Target, acyl carrier protein: MEDTAQRCIAIIAKAKNIPADKITLDTSFEELNIDSLDKINISFEVEEAFDIAIPDDALGSLKTVGDVVRGVDQLVAAKTSGSAPATAS

Starting nanobody: QVQLVESGGGLVQAGGSLRLSCAASRRGSTIKIMAWFRQAPGKEREFVAKIRWESGSTTYGDSVKGRFTISRDKGKNTVYLQMDSLKPEDTAVYYCAAFVEYYYYGEPVHGLYWGQGTQVTVSS

The site is a helical stretch of the target, where hydrophobic L37, I40 and F44 lie beside acidic E45, E47 and E48, together with the loop from D51 to P55. The nanobody meets it with all three CDRs and part of its framework. Mutated positions always belong to the binder, numbering runs sequentially along each chain, and the incumbent is the best design so far. All structures and binding effects here are computed, and none has been tested experimentally.

Q: Binder K32 rests on target E48, K50 forms a salt bridge with target E47, and L112 packs against target N41 and F44. What follows from K to R at positions 32 and 50, with L to I at position 112?

A: Predicted affinity falls sharply, and no reliable pose emerges. Charge and hydrophobicity are conserved, so side-chain shape may matter, though no single mutation can be blamed.

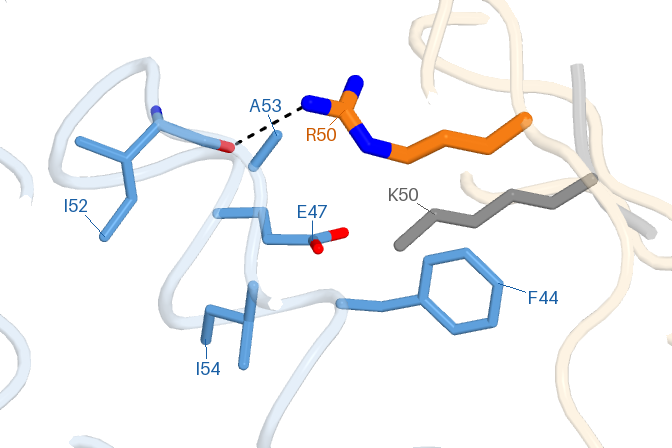
K to R at position 50 near target F44 and E47, with the old side chain gray, the new one orange and target residues blue. Throughout, dashed lines are the polar contacts of just the one model drawn; the description keeps to bonds found in a majority of the models.

Q: Binder I33 and F99 lie against target F44, F99 also meets target E45 and E48, and H110 hydrogen-bonds to target E45. What about I to A at position 33, F to L at 99 and H to Q at 110?

A: There is a steep fall in predicted affinity, with no dependable pose. Losing the binder's aromatic ring beside target F44 is one possible cause.

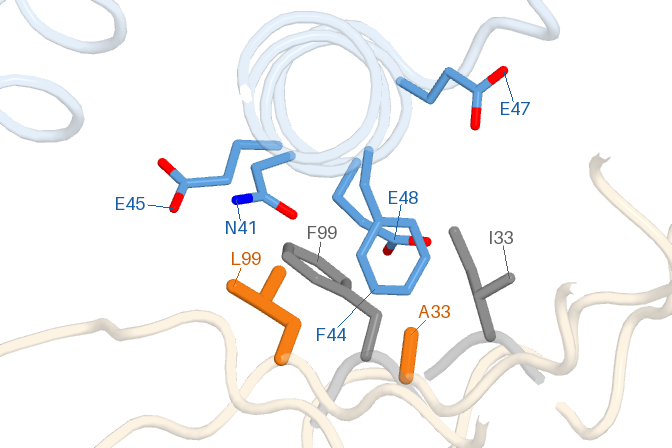
Mutations at positions 99 and 33 near target F44, E45 and E48.

Q: Binder K32 contacts target E48, while E54 and T59 have no steady partner. How do K to R at position 32, E to R at 54 and T to N at 59 fare?

A: Predicted affinity holds about level, and the incumbent stays. Binder R32 only grazes target E48, N59 brushes target A53, and R54 finds no lasting contact, so the added charge apparently goes unused.

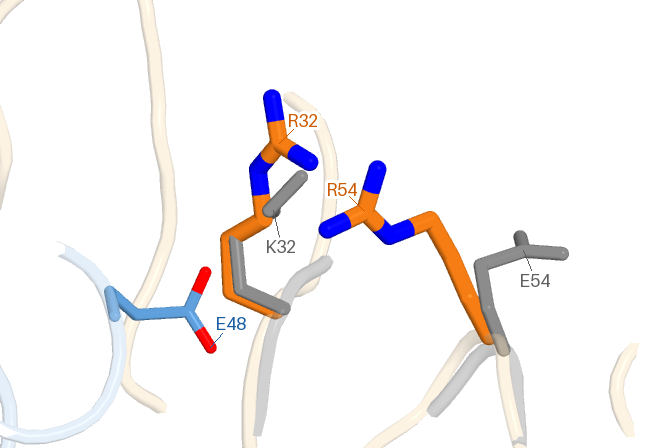
Mutations at positions 32 and 54, with target E48.

Q: Binder K32 meets target E48, V109 grazes target K14, and L112 sits on target N41 and F44. What comes of K to R at position 32, V to E at 109 and L to Y at 112?

A: Predicted affinity falls a long way, and the pose is uncertain. Binder R32 has just been tolerated, so suspicion rests on the new acid or on how tyrosine fits.

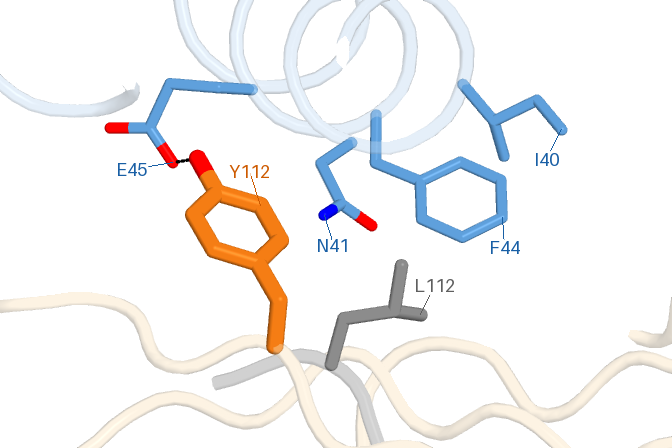
L to Y at position 112 near target I40, N41 and F44.

Q: Binder K50 pairs with target E47, R52 with target E47, E48 and D51, and L112 covers target N41 and F44. What happens with K to R at position 50, R to M at 52 and L to P at 112?

A: The fall in predicted affinity is large, and no convincing complex forms. Methionine cannot make salt bridges, and proline may distort CDR3.

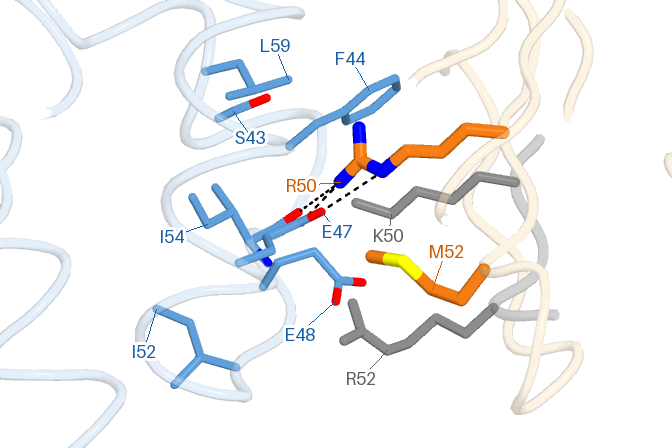
Mutations at positions 52 and 50 near target E47 and E48.

Q: Binder F99 and L112 share target F44, and H110 bonds to target E45. What is the effect of F to Q at position 99, H to D at 110 and L to I at 112?

A: Predicted affinity falls heavily, leaving no trustworthy pose. Glutamine offers less hydrophobic surface, and aspartate may repel target E45.

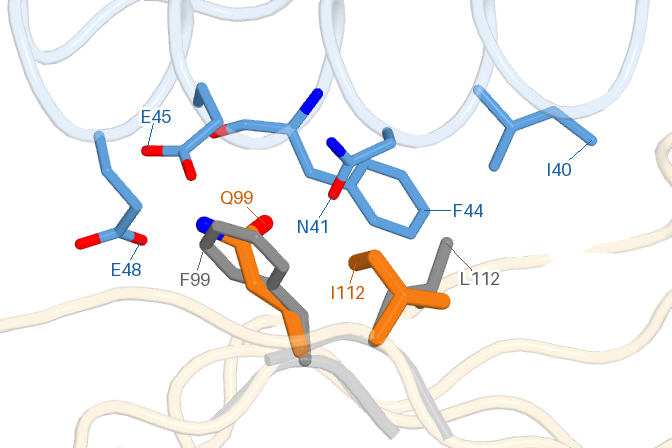
Mutations at positions 99 and 112, overlaid on the earlier pose near target N41, F44 and E45.

Q: Binder I33 and L112 touch target F44, and R52 pairs with the target's acids. What about I to Q at position 33, R to E at 52 and L to S at 112?

A: Predicted affinity falls far, without a settled pose. The charge reversal probably brings repulsion, while the other mutations remove hydrophobic packing.

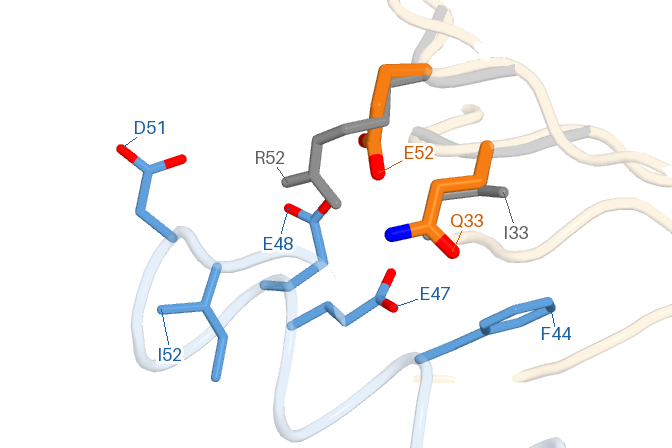
Mutations at positions 52 and 33, overlaid on the earlier pose near target F44, E47, E48 and D51.

Q: Binder K32 leans on target E48, while S57 and E101 make no steady contact. How do K to R at position 32, S to T at 57 and E to R at 101 compare?

A: Predicted affinity rises, and this design becomes the incumbent. Binder R32 now forms a salt bridge with target E48, and T57 brushes target A53. Binder K50 gains a hydrogen bond to the target's I54 backbone, though W114 leaves target L37. Binder R101 has no steady partner but may help by making the surface more positive opposite an acidic site.

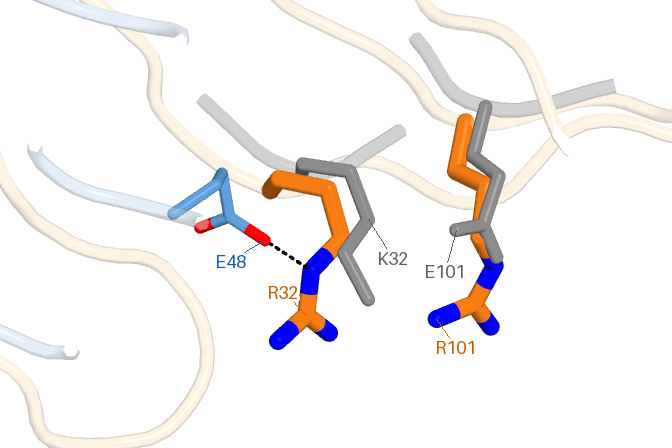
Mutations at positions 32 and 101, with target E48.

Q: In the incumbent, I33 packs against target F44 and E47, T59 against target P55, and L112 against target N41 and F44. What follows from I to G at position 33, T to N at 59 and L to W at 112?

A: Predicted affinity rises, and all three mutations carry forward in a shifted pose. Binder W112 spans target I40, N41 and F44 and hydrogen-bonds to that asparagine. Binder N59 bonds to the target's I54 backbone and rests on target L59, while G33 hardly reaches target F44. The framework gains contacts with target S36, L37 and I40, though binder K50 loses its backbone bond. Broader packing and the new hydrogen bonds plausibly outweigh the losses.

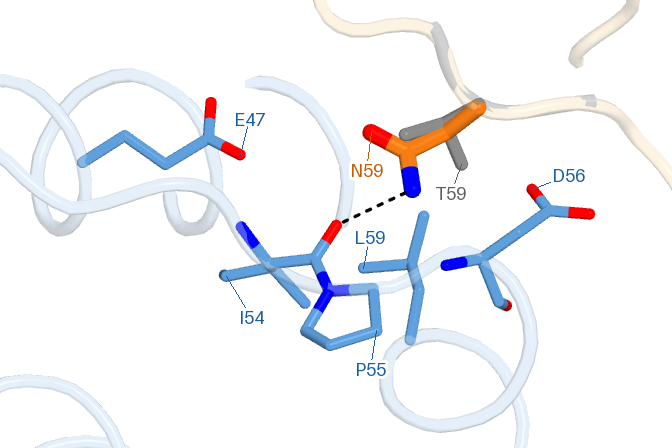
T to N at position 59, with the old binder overlaid on the new pose, near target I54, P55 and L59.

Q: Binder G33 skims target F44, and R52 engages target E47, E48, D51 and the I52 backbone. What do G to V at position 33 and R to E at 52 do?

A: Predicted affinity falls steeply, and no pose is credible. An acid facing acids is the likely problem, although valine might also crowd the shifted interface.

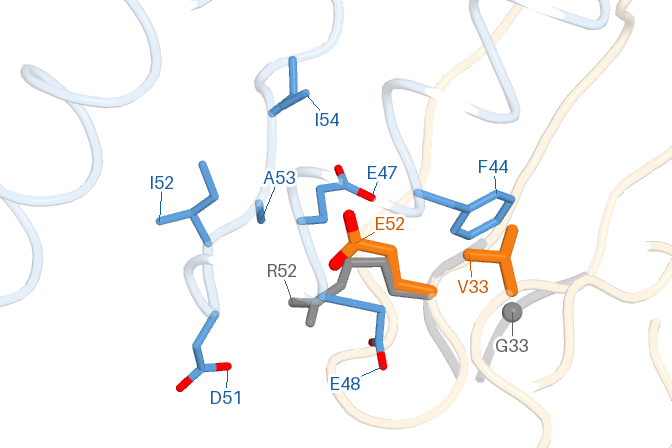
Mutations at positions 52 and 33, overlaid on the earlier pose near target F44, E47, E48 and D51.

Q: Binder R52 pairs with the target's acids, T58 grazes target D56, and F99 covers target F44 and E45. What about R to H at position 52, T to Y at 58 and F to G at 99?

A: A large fall in predicted affinity comes with an unresolved pose. Histidine is shorter than arginine and mostly neutral, and glycine leaves nothing to pack, so either could contribute.

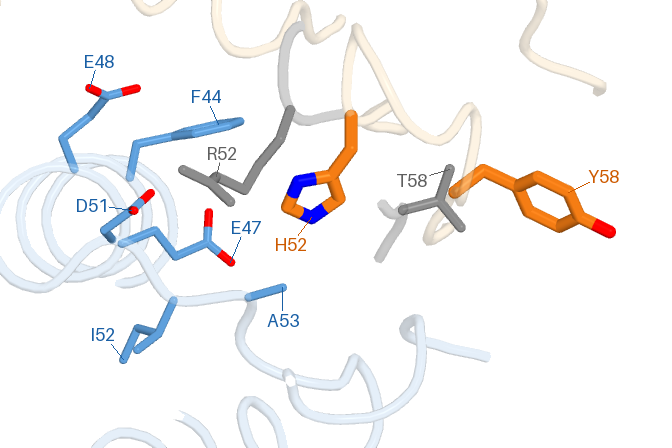
Mutations at positions 52 and 58 near target E47, D51 and A53.

Q: Binder N59 bonds to the target's I54 backbone, F99 meets target F44 and E45, and W112 spans target I40, N41 and F44. How do N to T at position 59, F to R at 99 and W to F at 112 fare?

A: Predicted affinity falls markedly, with no reliable placement. Positive charge near target E45 does not appear to make up for the lost rings and hydrogen bonds.

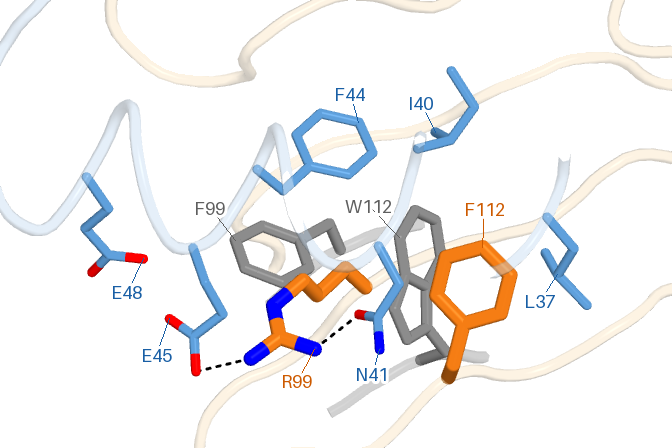
Mutations at positions 99 and 112 near target N41, F44 and E45.

Q: Binder R52 bridges to target E47, E48 and D51, while N59 holds the target's I54 backbone. What results from R to D at position 52 and N to A at 59?

A: Predicted affinity falls sharply. Binder D52 sits close to the like-charged target E47, and A59 rests on target D56 without the backbone bond. A new salt bridge from binder R101 to target E48 seems too little compensation.

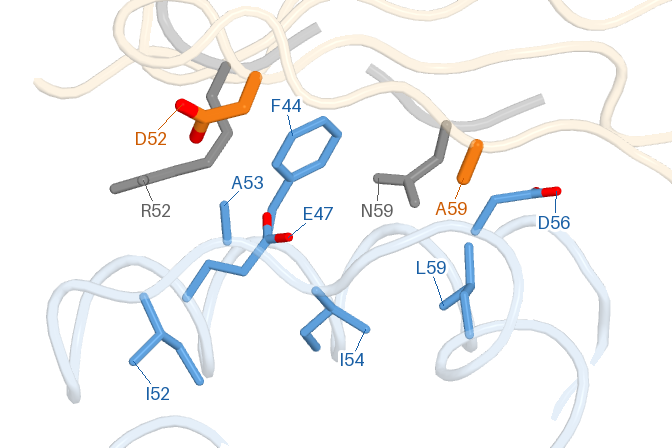
Mutations at positions 52 and 59 near target E47, I54 and D56.

Q: Binder I51 brushes target F44, against which F99 and W112 both pack. What happens with I to T at position 51, F to D at 99 and W to Q at 112?

A: Predicted affinity falls far, and the model finds no firm pose. These polar replacements probably leave target F44 poorly covered and put an acid near target E45.

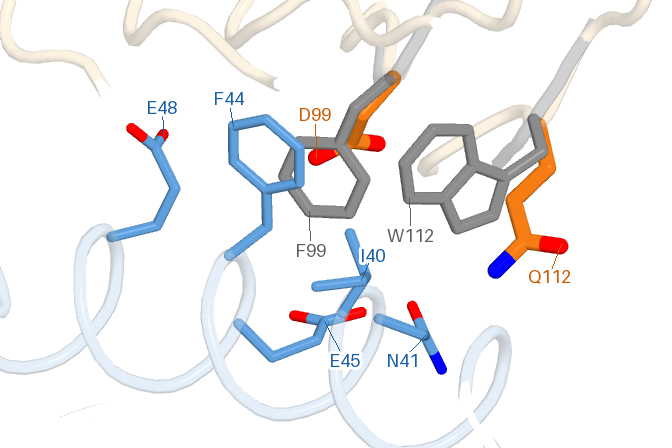
Mutations at positions 112 and 99, overlaid on the earlier pose near target I40, F44 and E45.

Q: Binder K50 contacts target I40, F44 and E47, T57 rests on target A53, and N59 bonds to the target's I54 backbone. What about K to R at position 50, T to V at 57 and N to T at 59?

A: Predicted affinity falls. Binder R50 keeps the lysine's contacts, but V57 only grazes target I54, and T59 packs on target D56 and L59 without the hydrogen bond. Binder R52 also loses its bond to the target's I52 backbone, suggesting a looser hold on the loop.

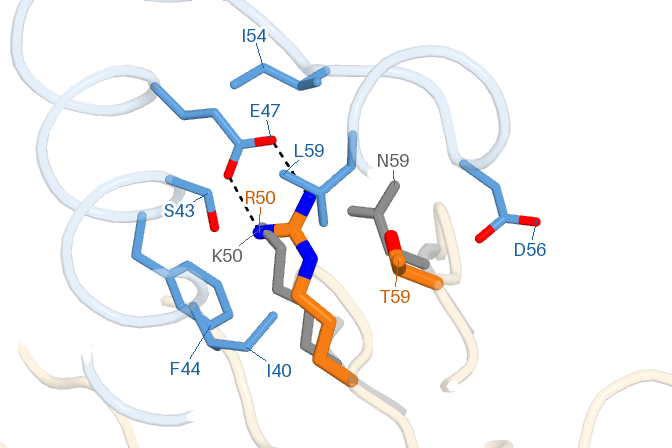
Mutations at positions 50 and 59 near target E47, I54 and L59.

Q: Neither E54 nor S55 of the binder has a steady target contact. What comes of E to R at position 54 and S to D at 55?

A: Predicted affinity rises, making this the incumbent. Binder R54 forms a salt bridge with target D51, while D55 just brushes target A53. The bridge is the likelier contributor. The same arginine found no partner earlier, so the shifted pose may have brought it within reach.

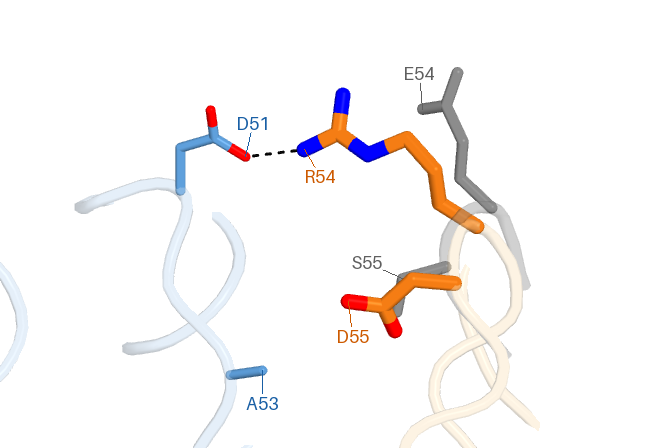
Mutations at positions 54 and 55 near target D51 and A53.

Q: Binder N59 now bonds to the backbone of target I54 and P55, and F99 lies on target F44 and E45. What follows from N to E at position 59 and F to L at 99?

A: Predicted affinity falls greatly, and the pose becomes doubtful. Glutamate cannot donate hydrogen bonds as asparagine does and brings negative charge near target D56, while leucine lacks the flat ring.

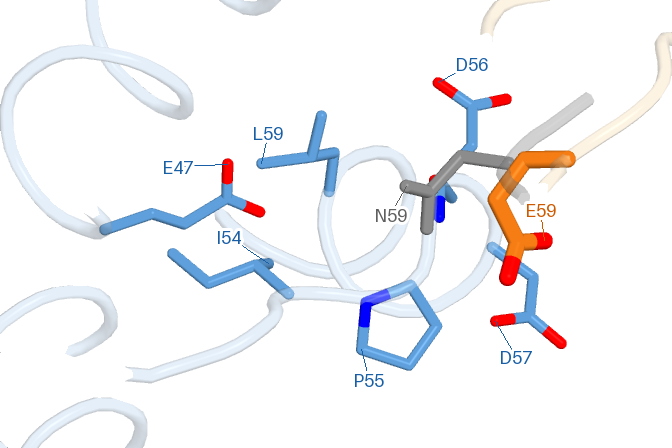
N to E at position 59 near target I54, P55 and D56.

Q: Binder R32 pairs with target E48, F99 covers target F44 and E45, and W112 meets target I40, N41 and F44. How do R to K at position 32, F to Y at 99 and W to F at 112 compare?

A: Predicted affinity falls. Binder K32 keeps the salt bridge, and Y99 adds a hydrogen bond to target E45, but H110 loses contact with that glutamate. Binder F112 reaches only target F44, so reduced coverage may explain part of the loss.

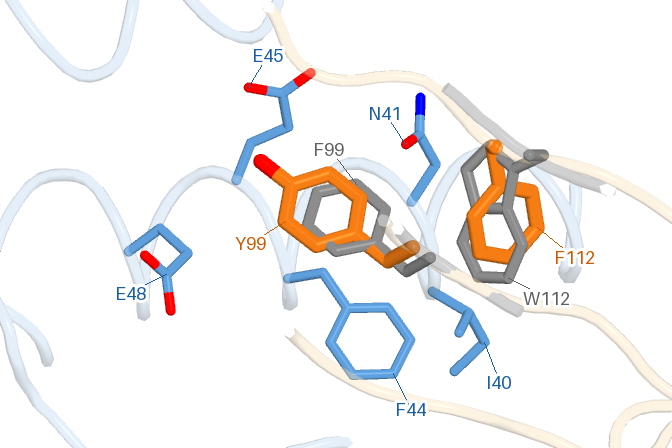
Mutations at positions 99 and 112 near target I40, N41, F44 and E45.

The best design overall is the last incumbent: QVQLVESGGGLVQAGGSLRLSCAASRRGSTIRGMAWFRQAPGKEREFVAKIRWRDGTTNYGDSVKGRFTISRDKGKNTVYLQMDSLKPEDTAVYYCAAFVRYYYYGEPVHGWYWGQGTQVTVSS

It carries binder R32, G33, R54, D55, T57, N59, R101 and W112. Its predicted affinity is far above the starting nanobody's, and its interface is modeled with confidence.

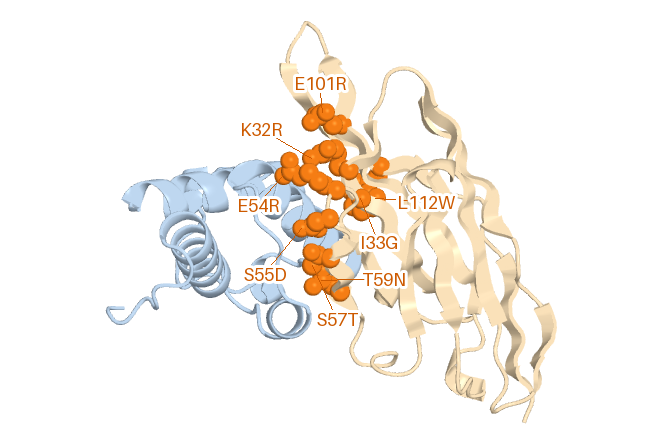
The final complex, with the target pale blue, the binder pale orange and side chains that differ from the start as orange spheres.

The predictions favor aromatic cover for the target's hydrophobic patch. Binder F99 packs on target F44, tryptophan at 112 combines broad packing with a hydrogen bond to target N41, and framework F37, F47 and W114 cover target L37 and I40. Around this patch they favor positive side chains: binder R32 for target E48, K50 for target E47, R52 and R54 for target D51, and K65 for target D56. Hydrogen bonds complete the interface, from binder N59 and R52 to the target's loop backbone and from H110 to target E45.

The predictions disfavor replacing binder R52, especially with an acid, putting a nonaromatic residue at 99, or giving up N59 or W112. Every design changed several positions at once, so these preferences are inferred from combinations.